The target is a cupin from Wenyingzhuangia.

Target sequence: MKVISLLKDVNYKAKPSLTVLFETEFSKEIRIVMKKGQEVKEHKTEHPIIVSIFDGSIEFSVDGEKVKMKKGDMISLDANIPHSLLCTADSIVRLSISKQDTITRIEDLLF

Starting antibody, heavy and light variable domains, each numbered sequentially: VH: EVQLQQSGAELVKPGASVKLSCTASGFTITNYSMHWVKQRPEQGLEWIGRIFLFNDDIRYDPKFQGKATITADTSSNSAYLQVSSLTSEDTAVYYCARREFGSRGMDYWGQGTSVTVSS VL: DIQMTQTTSSLSASLGDRVTISCRASQDISGSLNWYQQKPDGTVKLLIYYASNLYSGVPSRFSGSGSGTDYSLTISNLEQEDVATYFCQQRRNGLYTFGGGTKLEIK

Predicted complex (target, then binder):
């Protein structure tokens, strides 16, 4: 049994910070720490995702529609849905991805 | 079971307004966008607009801006469409539908409400 | 504004046939396209979302394809219950634009 805290070693840097929390039989769980003003440009993926705001706030955009998400908010996206996000405050974001998806894909979006 | 129950048929006079209702069961409308779609006799589907209560956002197709007014009532789990200044071109069936934000299409539709504008 | 064009308004085919219905967008919509079936009684059902994803409970004889501006709905092994009007719909720009529809009849 592995216990991880989303709040441990949180450092807001010039570029987003990625931490792999778990790789399990059904999902990969990732923490992304982002400063206000940092963004992930519009993209899509072949696999479904869940985006959760543990702390802070973002503006999440899907196909020309925007939703403001804050602490406690979650969104689920099916495969092949174009989306982007902009941090409107320093944020701790949890990303859940399919076990068939890759950590490398996420790193490429952030770095 | 997800259902959208729409109000009954309307016969109205030119220049009047009509307010149509769409009551949801099996889900809470606050977590979905609620859409209205028009279909004139023997014609195609025309998107009017939608309300997304989570974001306090209402959006209309430009052709319906000022003509249609979409509202909702969370206590009755219902969405509403008001169509004003009725003309014969407003004679149509009006559908409500739900859509999960950022995911699938309009996956559940109401049965439609027939509106007839007649002098 | 994004316009959606279904150039074939009416189509006749035989039971068991493979039928393809086309839909064209006036600009790149990046796969943000859905297909709907409207039965003669007015009932509307979602078939395909985001160009190629089959909605739950839809028979596997329905499939969608395409990218950019050009999209297709394919019905293999046509059945009597497939008599309907088929609409494409884009949502790329935050508006929900339907194509004009393609009415499918069986000979």
């Amino acid at each position: 049994m592995k216990v991880i805290s989303l709040l441990k070693d949180v450092n807001y840097k010039a570029k987003p910070s990625l931490t792999v929390l778990f790789e399990t039989e059904f999902s990969k769980e990732i923490r992304i720490v982002m400063k206000k003003g940092q963004e992930v440009k519009e993209h899509k993926t072949e696999h479904p995702i869940i985006v959760s705001i543990f702390d802070g706030s973002i503006e999440f955009s899907v196909d020309g529609e925007k939703v403001k998400m804050k602490k406690g908010d979650m969104i689920s996206l099916d495969a092949n849905i174009p989306h982007s996000l902009l941090c409107t405050a320093d944020s701790i974001v949890r990303l859940s991805i399919s076990k068939q998806d890759t950590i490398t894909r996420i790193e490429d979006l952030l770095f | 079971e997800v259902q959208l129950q729409q109000s009954g048929a309307e016969l109205v006079k030119p220049g009047a307004s009509v307010k149509l209702s769409c009551t949801a069961s099996g889900f809470t409308i606050t977590n979905y966008s609620m859409h209205w779609v028009k279909q004139r006799p023997e014609q195609g589907l025309e998107w009017i607009g939608r309300i997304f209560l989570f974001n306090d956002d209402i959006r209309y197709d430009p052709k319906f801006q000022g003509k249609a007014t979409i509202t909702a009532d969370t206590s009755s789990n219902s969405a509403y469409l008001q169509v004003s200044s009725l003309t014969s071109e407003d004679t149509a069936v009006y559908y409500c539908a739900r859509r999960e934000f950022g995911s699938r299409g309009m996956d559940y539709w109401g049965q439609g409400t027939s509106v007839t504008v007649s002098s | 504004d994004i316009q959606m064009t279904q150039t074939t308004s009416s189509l006749s085919a035989s039971l068991g046939d493979r039928v393809t219905i086309s839909c064209r967008a006036s600009q790149d919509i990046s796969g943000s396209l859905n297909w709907y079936q409207q039965k003669p009684d007015g009932t509307v059902k979602l078939l395909i979302y985001y160009a190629s994803n089959l909605y739950s409970g839809v028979p596997s004889r329905f499939s969608g394809s395409g990218s950019g501006t050009d999209y297709s709905l394919t019905i293999s092994n046509l059945e009597q219950e497939d008599v309907a009007t088929y609409f494409c719909q884009q949502r790329r720009n935050g508006l929900y634009t339907f194509g004009g529809g393609t009415k499918l009849e069986i000979k």

Structures and outcomes alike are computed, not measured: each change in binding reflects how a structure prediction model scores that variant's interface.

## Heavy Asn55Ile

Heavy Asn55 sits in CDR-H2. In the baseline its side chain hydrogen-bonds to the backbone of the target's Lys66 and Lys68 and rests against Val67. The change to isoleucine gives a predicted loss of affinity, so the baseline stays as it was. Ile55 still touches Val67 but makes neither hydrogen bond. The likely reason is polarity: a purely hydrocarbon side chain cannot replace those bonds.

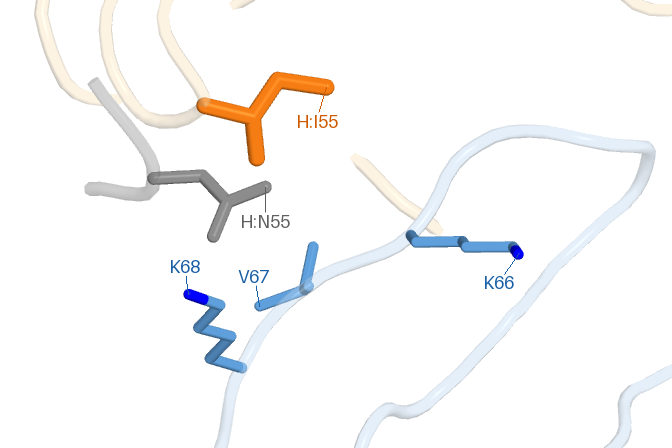
Close-up of heavy Asn55Ile, with the old side chain in gray, the new one in orange and the target's Lys66, Val67 and Lys68 in blue. Dashes in these pictures mark polar contacts in a single prediction; the text goes by what most predictions agree on, which may be fewer bonds.

## Light Tyr50Glu with light Arg91Phe

This mutant carries two light-chain changes. Tyr50, in CDR-L2, hydrogen-bonds to the target's Asp63 and lies against Asp63, Ile81 and Pro82. Arg91, in CDR-L3, forms salt bridges with Asp63 and Glu65. The double mutant is predicted to underperform the baseline by a wide margin, and neither change is kept. The model no longer places either new side chain with confidence. A plausible reason is charge, since the pair adds an acid and removes a base beside an acidic patch, but the two effects cannot be separated.

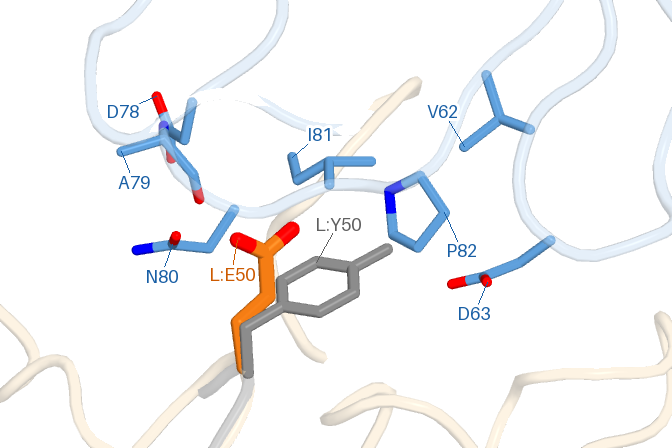
Close-up of light Tyr50Glu, laid onto the earlier design's pose, with the target's Asp63, Asp78, Ile81 and Pro82 among the residues drawn.

## Heavy Asn55Asp

Here heavy Asn55 becomes aspartate, again starting from a side chain that hydrogen-bonds to the backbone of the target's Lys66 and Lys68 and touches Val67. The computed verdict is strongly destabilizing for binding, and the baseline keeps its asparagine. Asp55 has no reliably modelled position. A negative charge near two lysines might have been expected to help, so the contacts do not explain the size of this loss.

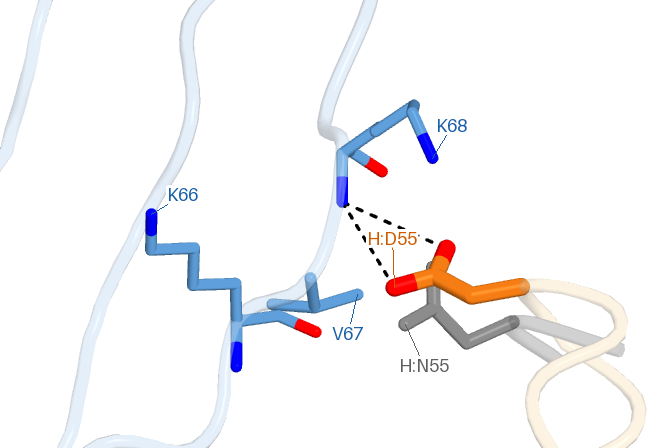
Close-up of heavy Asn55Asp with the target's Lys66, Val67 and Lys68.

## Light Arg92Lys

Light Arg92, in CDR-L3, forms salt bridges with the target's Glu42 and Asp63. Relative to the baseline, the lysine mutant is predicted to bind about the same, and the arginine stays. Lys92 keeps the salt bridge with Asp63 but loses the one with Glu42, while neighboring Arg91 gains a hydrogen bond to the backbone of Asp63. Retaining the positive charge probably matters more here than the exact side chain.

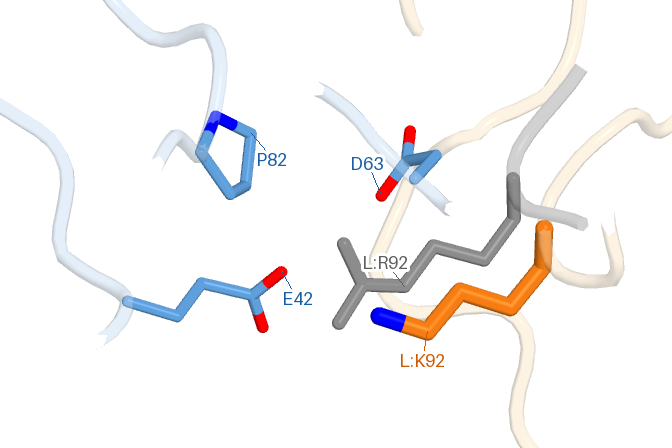
Close-up of light Arg92Lys with the target's Glu42, Asp63 and Pro82.

## Heavy Ser103His

Heavy Ser103, in CDR-H3, makes only slight contact with the target's Asp78 and Ile81. Histidine is larger and can reach further. The model predicts essentially no change in affinity, and serine is retained. His103 does pick up contacts: its side chain hydrogen-bonds to Ser76, both side chain and backbone, and to Asp78, and it lies against Ser76, Leu77 and Asp78. Why these additions bring no predicted gain is not evident from the contacts.

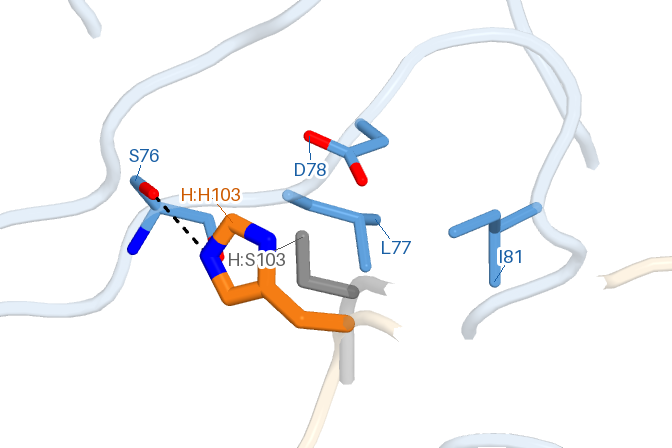
Close-up of heavy Ser103His with the target's Ser76, Leu77, Asp78 and Ile81.

## Light Gly94Ser

Light Gly94, in CDR-L3, has no side chain and meets the target through a backbone-to-backbone hydrogen bond with Asp63. The serine mutant is expected to perform like the baseline, which is left unchanged. Ser94 instead uses its side chain to hydrogen-bond to the backbone of the target's Gly64. Elsewhere, light Tyr50 loses its hydrogen bond to Asp63 and light Arg91 its salt bridge with Glu65. One polar contact seems to be traded for others.

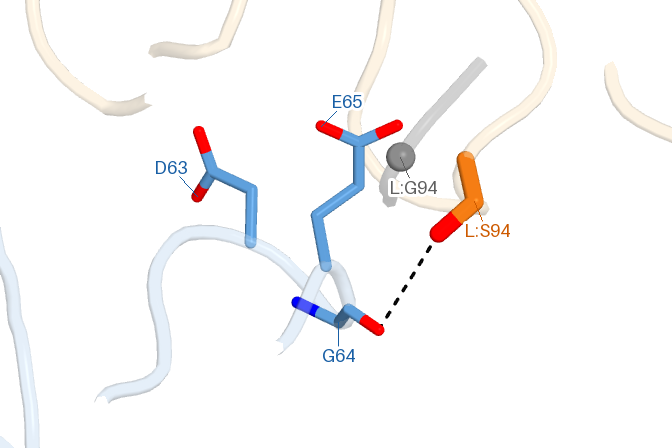
Close-up of light Gly94Ser with the target's Asp63, Gly64 and Glu65.

## Heavy Phe101Tyr

Heavy Phe101, in CDR-H3, covers the target's Val62, Glu65, Val67 and Ile75. Tyrosine keeps the ring and adds a hydroxyl. The computed verdict is neutral for binding, and phenylalanine stays. Tyr101 keeps those contacts, adds Lys66, and hydrogen-bonds to the backbone of Glu65, Lys66 and Val67. At the same time heavy Asn55 loses its hydrogen bond to the Lys66 backbone, and light Arg91 its salt bridge with Glu65. Those losses may offset the new polar contacts.

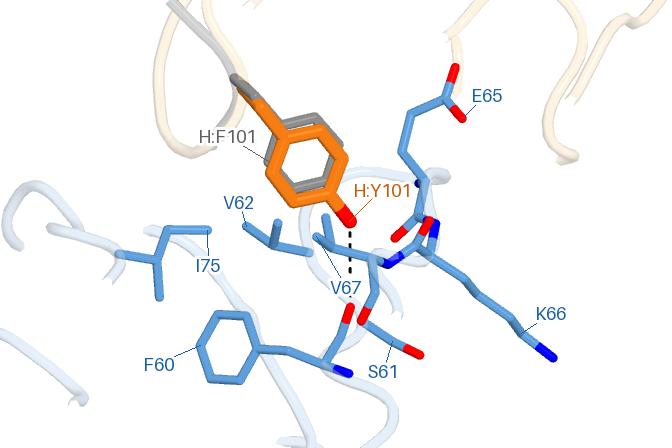
Close-up of heavy Phe101Tyr with the target's Val62, Glu65, Lys66, Val67 and Ile75 among the residues drawn.

## Light Arg91Gln

Light Arg91 returns, this time alone and changed to glutamine. In the baseline it forms salt bridges with the target's Asp63 and Glu65. The glutamine mutant probably binds better, according to the model, and becomes the new baseline. Yet Gln91 only grazes Asp63, and both salt bridges are gone. The contacts therefore do not account for the gain; one possibility is that a neutral side chain relieves repulsion from the neighboring Arg92.

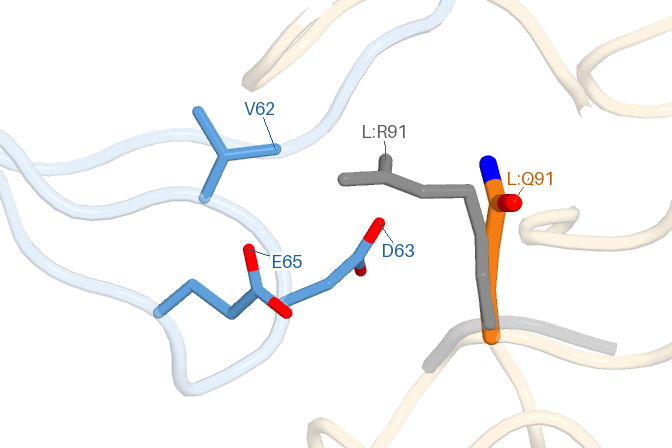
Close-up of light Arg91Gln with the target's Val62, Asp63 and Glu65.

## Heavy Asn55Gln with heavy Gly102Pro

Two heavy-chain changes come together. Asn55 now hydrogen-bonds to the backbone of the target's Lys66, while Gly102, in CDR-H3, makes only slight contact with Val62, Leu77 and Ile81. The predicted outcome is a gain of affinity, and both changes are carried forward. Gln55 hydrogen-bonds to the backbone of Lys68 and rests on Lys66 and Val67; Pro102 lies against Val62, Ile75 and Leu77. Heavy Arg59 also gains a salt bridge with Glu65. Longer polar reach and added nonpolar surface both fit the gain, but neither can be credited alone.

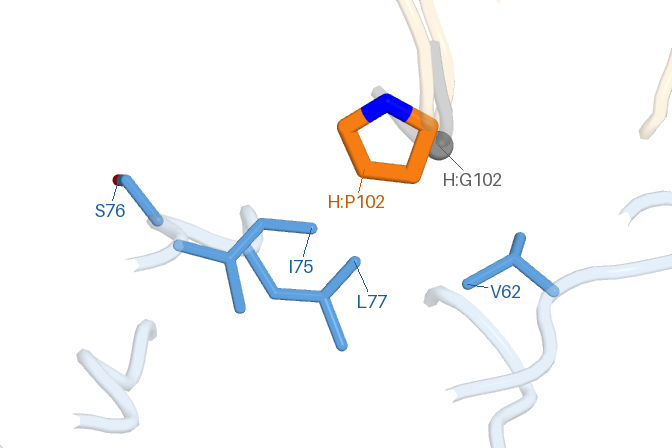
Close-up of heavy Gly102Pro with the target's Val62, Ile75, Ser76 and Leu77.

## Heavy Phe101Ser

Heavy Phe101 now contacts the target's Phe60, Val62, Glu65, Val67 and Ile75. Serine removes nearly all of that bulk. Even so, the mutant is predicted to perform on a par with the baseline, which keeps its phenylalanine. Ser101 has no lasting contact with the target. Nearby, heavy Gln55 gains a hydrogen bond to the Lys66 backbone, and light Tyr49 one to Asp78. Such adjustments may compensate for the lost surface.

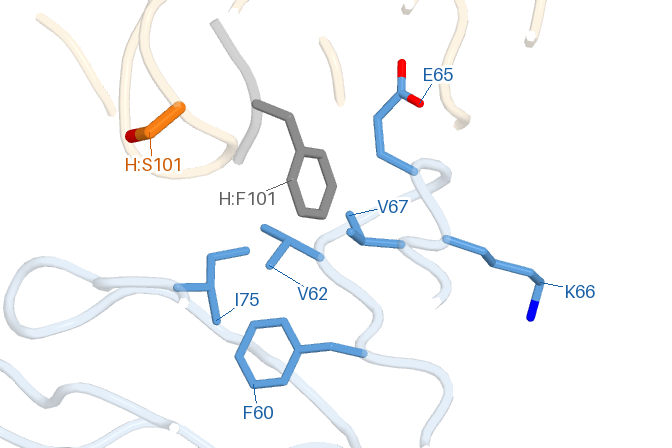
Close-up of heavy Phe101Ser with the target's Phe60, Val62, Glu65, Val67 and Ile75 among the residues drawn.

## Light Tyr49Trp

Light Tyr49 is a framework residue just before CDR-L2, and it only brushes the target's Asp78. The change to tryptophan is computed to be stabilizing for binding, and it joins the baseline. Trp49 now rests against Asp78. The likely reason is size: a larger aromatic side chain fills out a contact that tyrosine made only weakly.

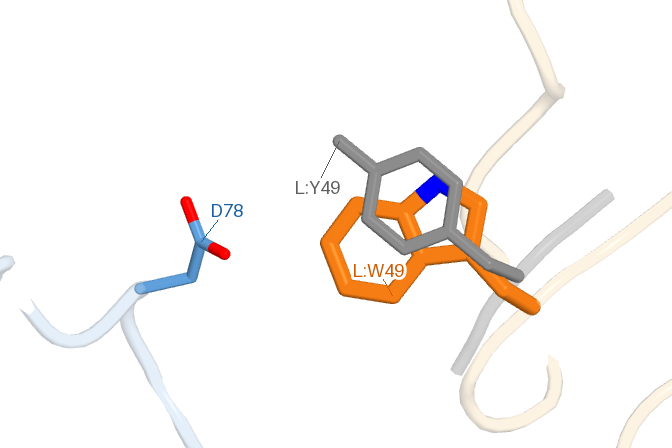
Close-up of light Tyr49Trp with the target's Asp78.

## Heavy Phe54Tyr

Heavy Phe54, in CDR-H2, lies against the target's Val67. Relative to the baseline, the tyrosine mutant probably binds the same, by the model's estimate, and phenylalanine remains. Tyr54 touches Val67 just as before. The shared aromatic ring probably does the work, with the added hydroxyl finding no new partner.

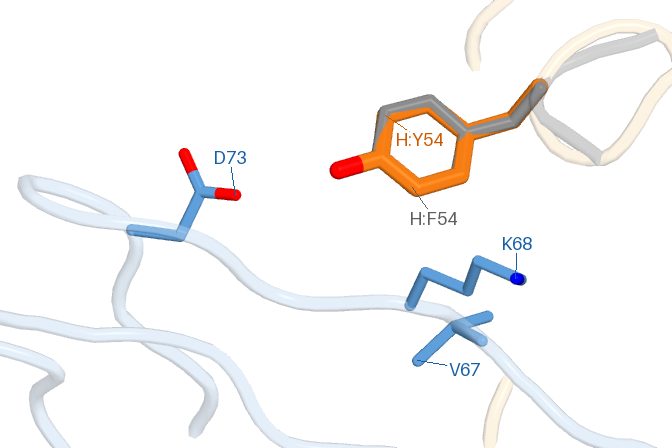
Close-up of heavy Phe54Tyr with the target's Val67, Lys68 and Asp73.

## Light Tyr96Ser

Light Tyr96, in CDR-L3, both hydrogen-bonds to the target's Glu65 and rests against it. For the serine mutant the model predicts a loss of affinity, so tyrosine stays. Ser96 makes no stable contact with the target. Heavy Arg59 also loses its salt bridge with Glu65, although heavy Arg99 gains one. Serine is probably too small to replace tyrosine's contact.

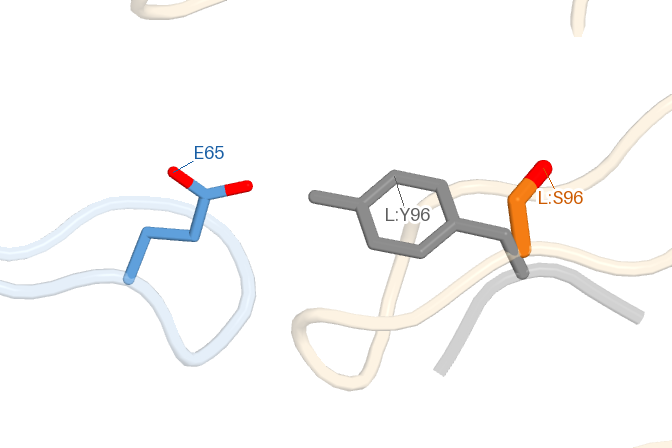
Close-up of light Tyr96Ser with the target's Glu65.

## Heavy Arg50Asn with light Asn93Tyr

This mutant changes both chains. Heavy Arg50, in CDR-H2, forms a salt bridge with the target's Glu65; light Asn93, in CDR-L3, just reaches Gly64. The pair is predicted to underperform the baseline, and neither change is kept. Asn50 has no settled contact, and Tyr93 only skims Asp63. Heavy Arg99 gains a salt bridge with Glu65, evidently not enough to compensate. Loss of Arg50's positive charge is a plausible cause, but the pairing leaves it unproven.

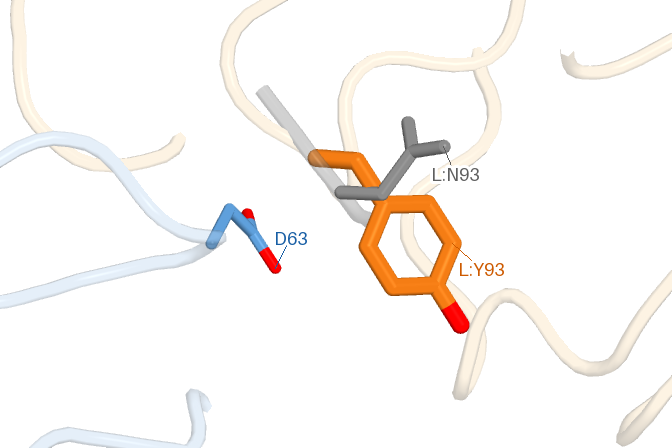
Close-up of light Asn93Tyr with the target's Asp63.

## Heavy Phe52Tyr with light Tyr50Arg

Heavy Phe52, in CDR-H2, lies against the target's Val67. Light Tyr50 hydrogen-bonds to Asp63 and covers Ile81 and Pro82. The computed verdict on the double mutant is destabilizing for binding, and the baseline is unchanged. Tyr52 keeps its contact with Val67. Arg50 gains a salt bridge with Asp63 and still touches Ile81, but loses Pro82. The lost aromatic surface may outweigh the new charge pairing, though the changes were not tested apart.

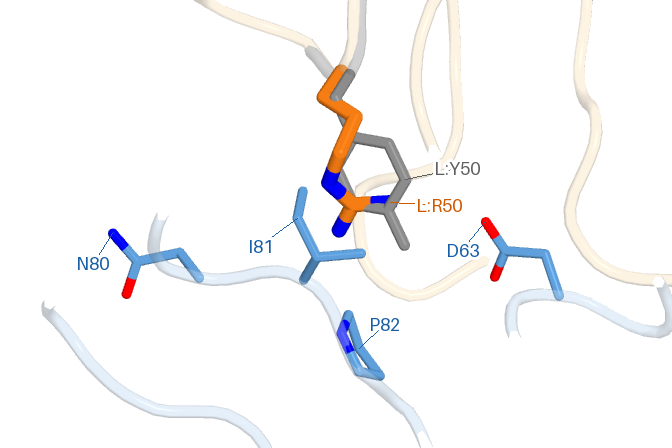
Close-up of light Tyr50Arg with the target's Asp63, Asn80, Ile81 and Pro82.

## Heavy Arg104Gly with light Tyr50Leu

Heavy Arg104, in CDR-H3, forms a salt bridge with the target's Asp78, and light Tyr50 keeps its contacts with Asp63, Ile81 and Pro82. The double mutant probably binds worse, the model suggests, and both original residues stay. Gly104 scarcely meets Asp63, while Leu50 retains only Ile81. Light Trp49 also loses Asp78, and light Arg92 its salt bridge with Asp63. Lost charge and lost polar contact both fit, without showing which matters more.

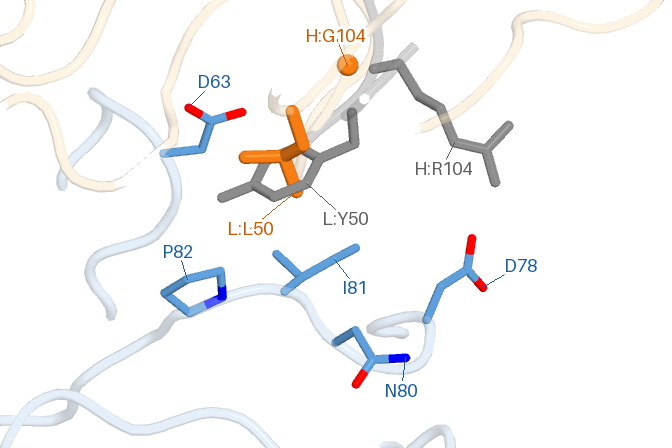
Close-up of light Tyr50Leu and heavy Arg104Gly with the target's Asp63, Asp78, Ile81 and Pro82 among the residues drawn.

## Heavy Phe101Leu

Heavy Phe101 touches the target's Phe60, Val62, Glu65, Lys66, Val67 and Ile75. Changing it to leucine gives no predicted change in affinity, and phenylalanine stays. Leu101 contacts only Glu65, while heavy Gln55 gains a hydrogen bond to the Lys66 backbone. As with serine and tyrosine here, the number of contacts at this position does not track the prediction.

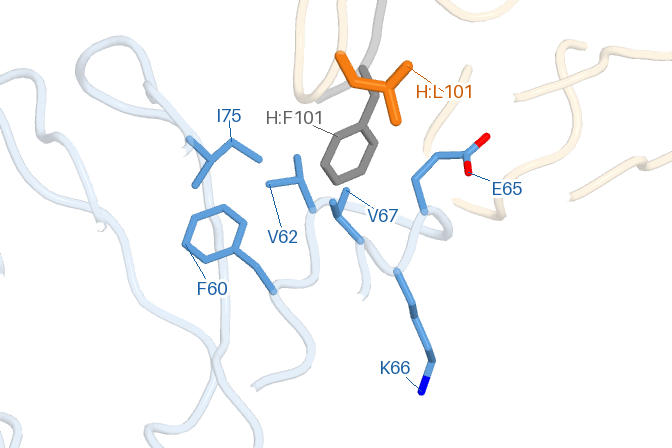
Close-up of heavy Phe101Leu with the target's Phe60, Val62, Glu65, Lys66, Val67 and Ile75.

## The final design

The overall best is the baseline carrying light Arg91Gln, heavy Asn55Gln, heavy Gly102Pro and light Tyr49Trp. It is predicted to bind far better than the starting antibody.

Final heavy and light variable domains: VH: EVQLQQSGAELVKPGASVKLSCTASGFTITNYSMHWVKQRPEQGLEWIGRIFLFQDDIRYDPKFQGKATITADTSSNSAYLQVSSLTSEDTAVYYCARREFPSRGMDYWGQGTSVTVSS VL: DIQMTQTTSSLSASLGDRVTISCRASQDISGSLNWYQQKPDGTVKLLIWYASNLYSGVPSRFSGSGSGTDYSLTISNLEQEDVATYFCQQQRNGLYTFGGGTKLEIK

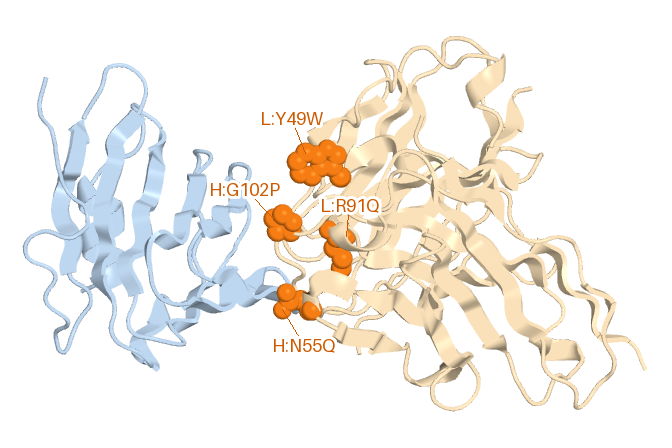
The whole final complex, with the target in pale blue, the binder in pale orange and the side chains that differ from the start as orange spheres.

## What this target wants from a binder

The predictions favor a binder that matches an acidic patch on the target, Glu42, Asp63, Glu65 and Asp78, alongside nonpolar surface around Val62, Val67, Leu77, Ile81 and Pro82.

At heavy 55, they favor a neutral polar side chain that can hydrogen-bond to the backbone of Lys66 or Lys68; isoleucine and especially aspartate are best avoided. Glutamine looks suitable, though it was tested only alongside Pro102. At light 96, tyrosine is favored over serine for its contact with Glu65, and at light 49, tryptophan over tyrosine.

Light 50 is best left as tyrosine: glutamate, arginine and leucine all accompany losses, though always with a second change. Positive charge at heavy 50 and heavy 104 looks worth keeping, with the same doubt. At light 92, lysine serves about as well as arginine, yet at light 91 neutral glutamine is favored over arginine, so more positive charge is not always better.

Heavy 101 tolerates tyrosine, serine and leucine, and heavy 54 tolerates tyrosine. A position rich in contacts is not necessarily one on which predicted binding depends.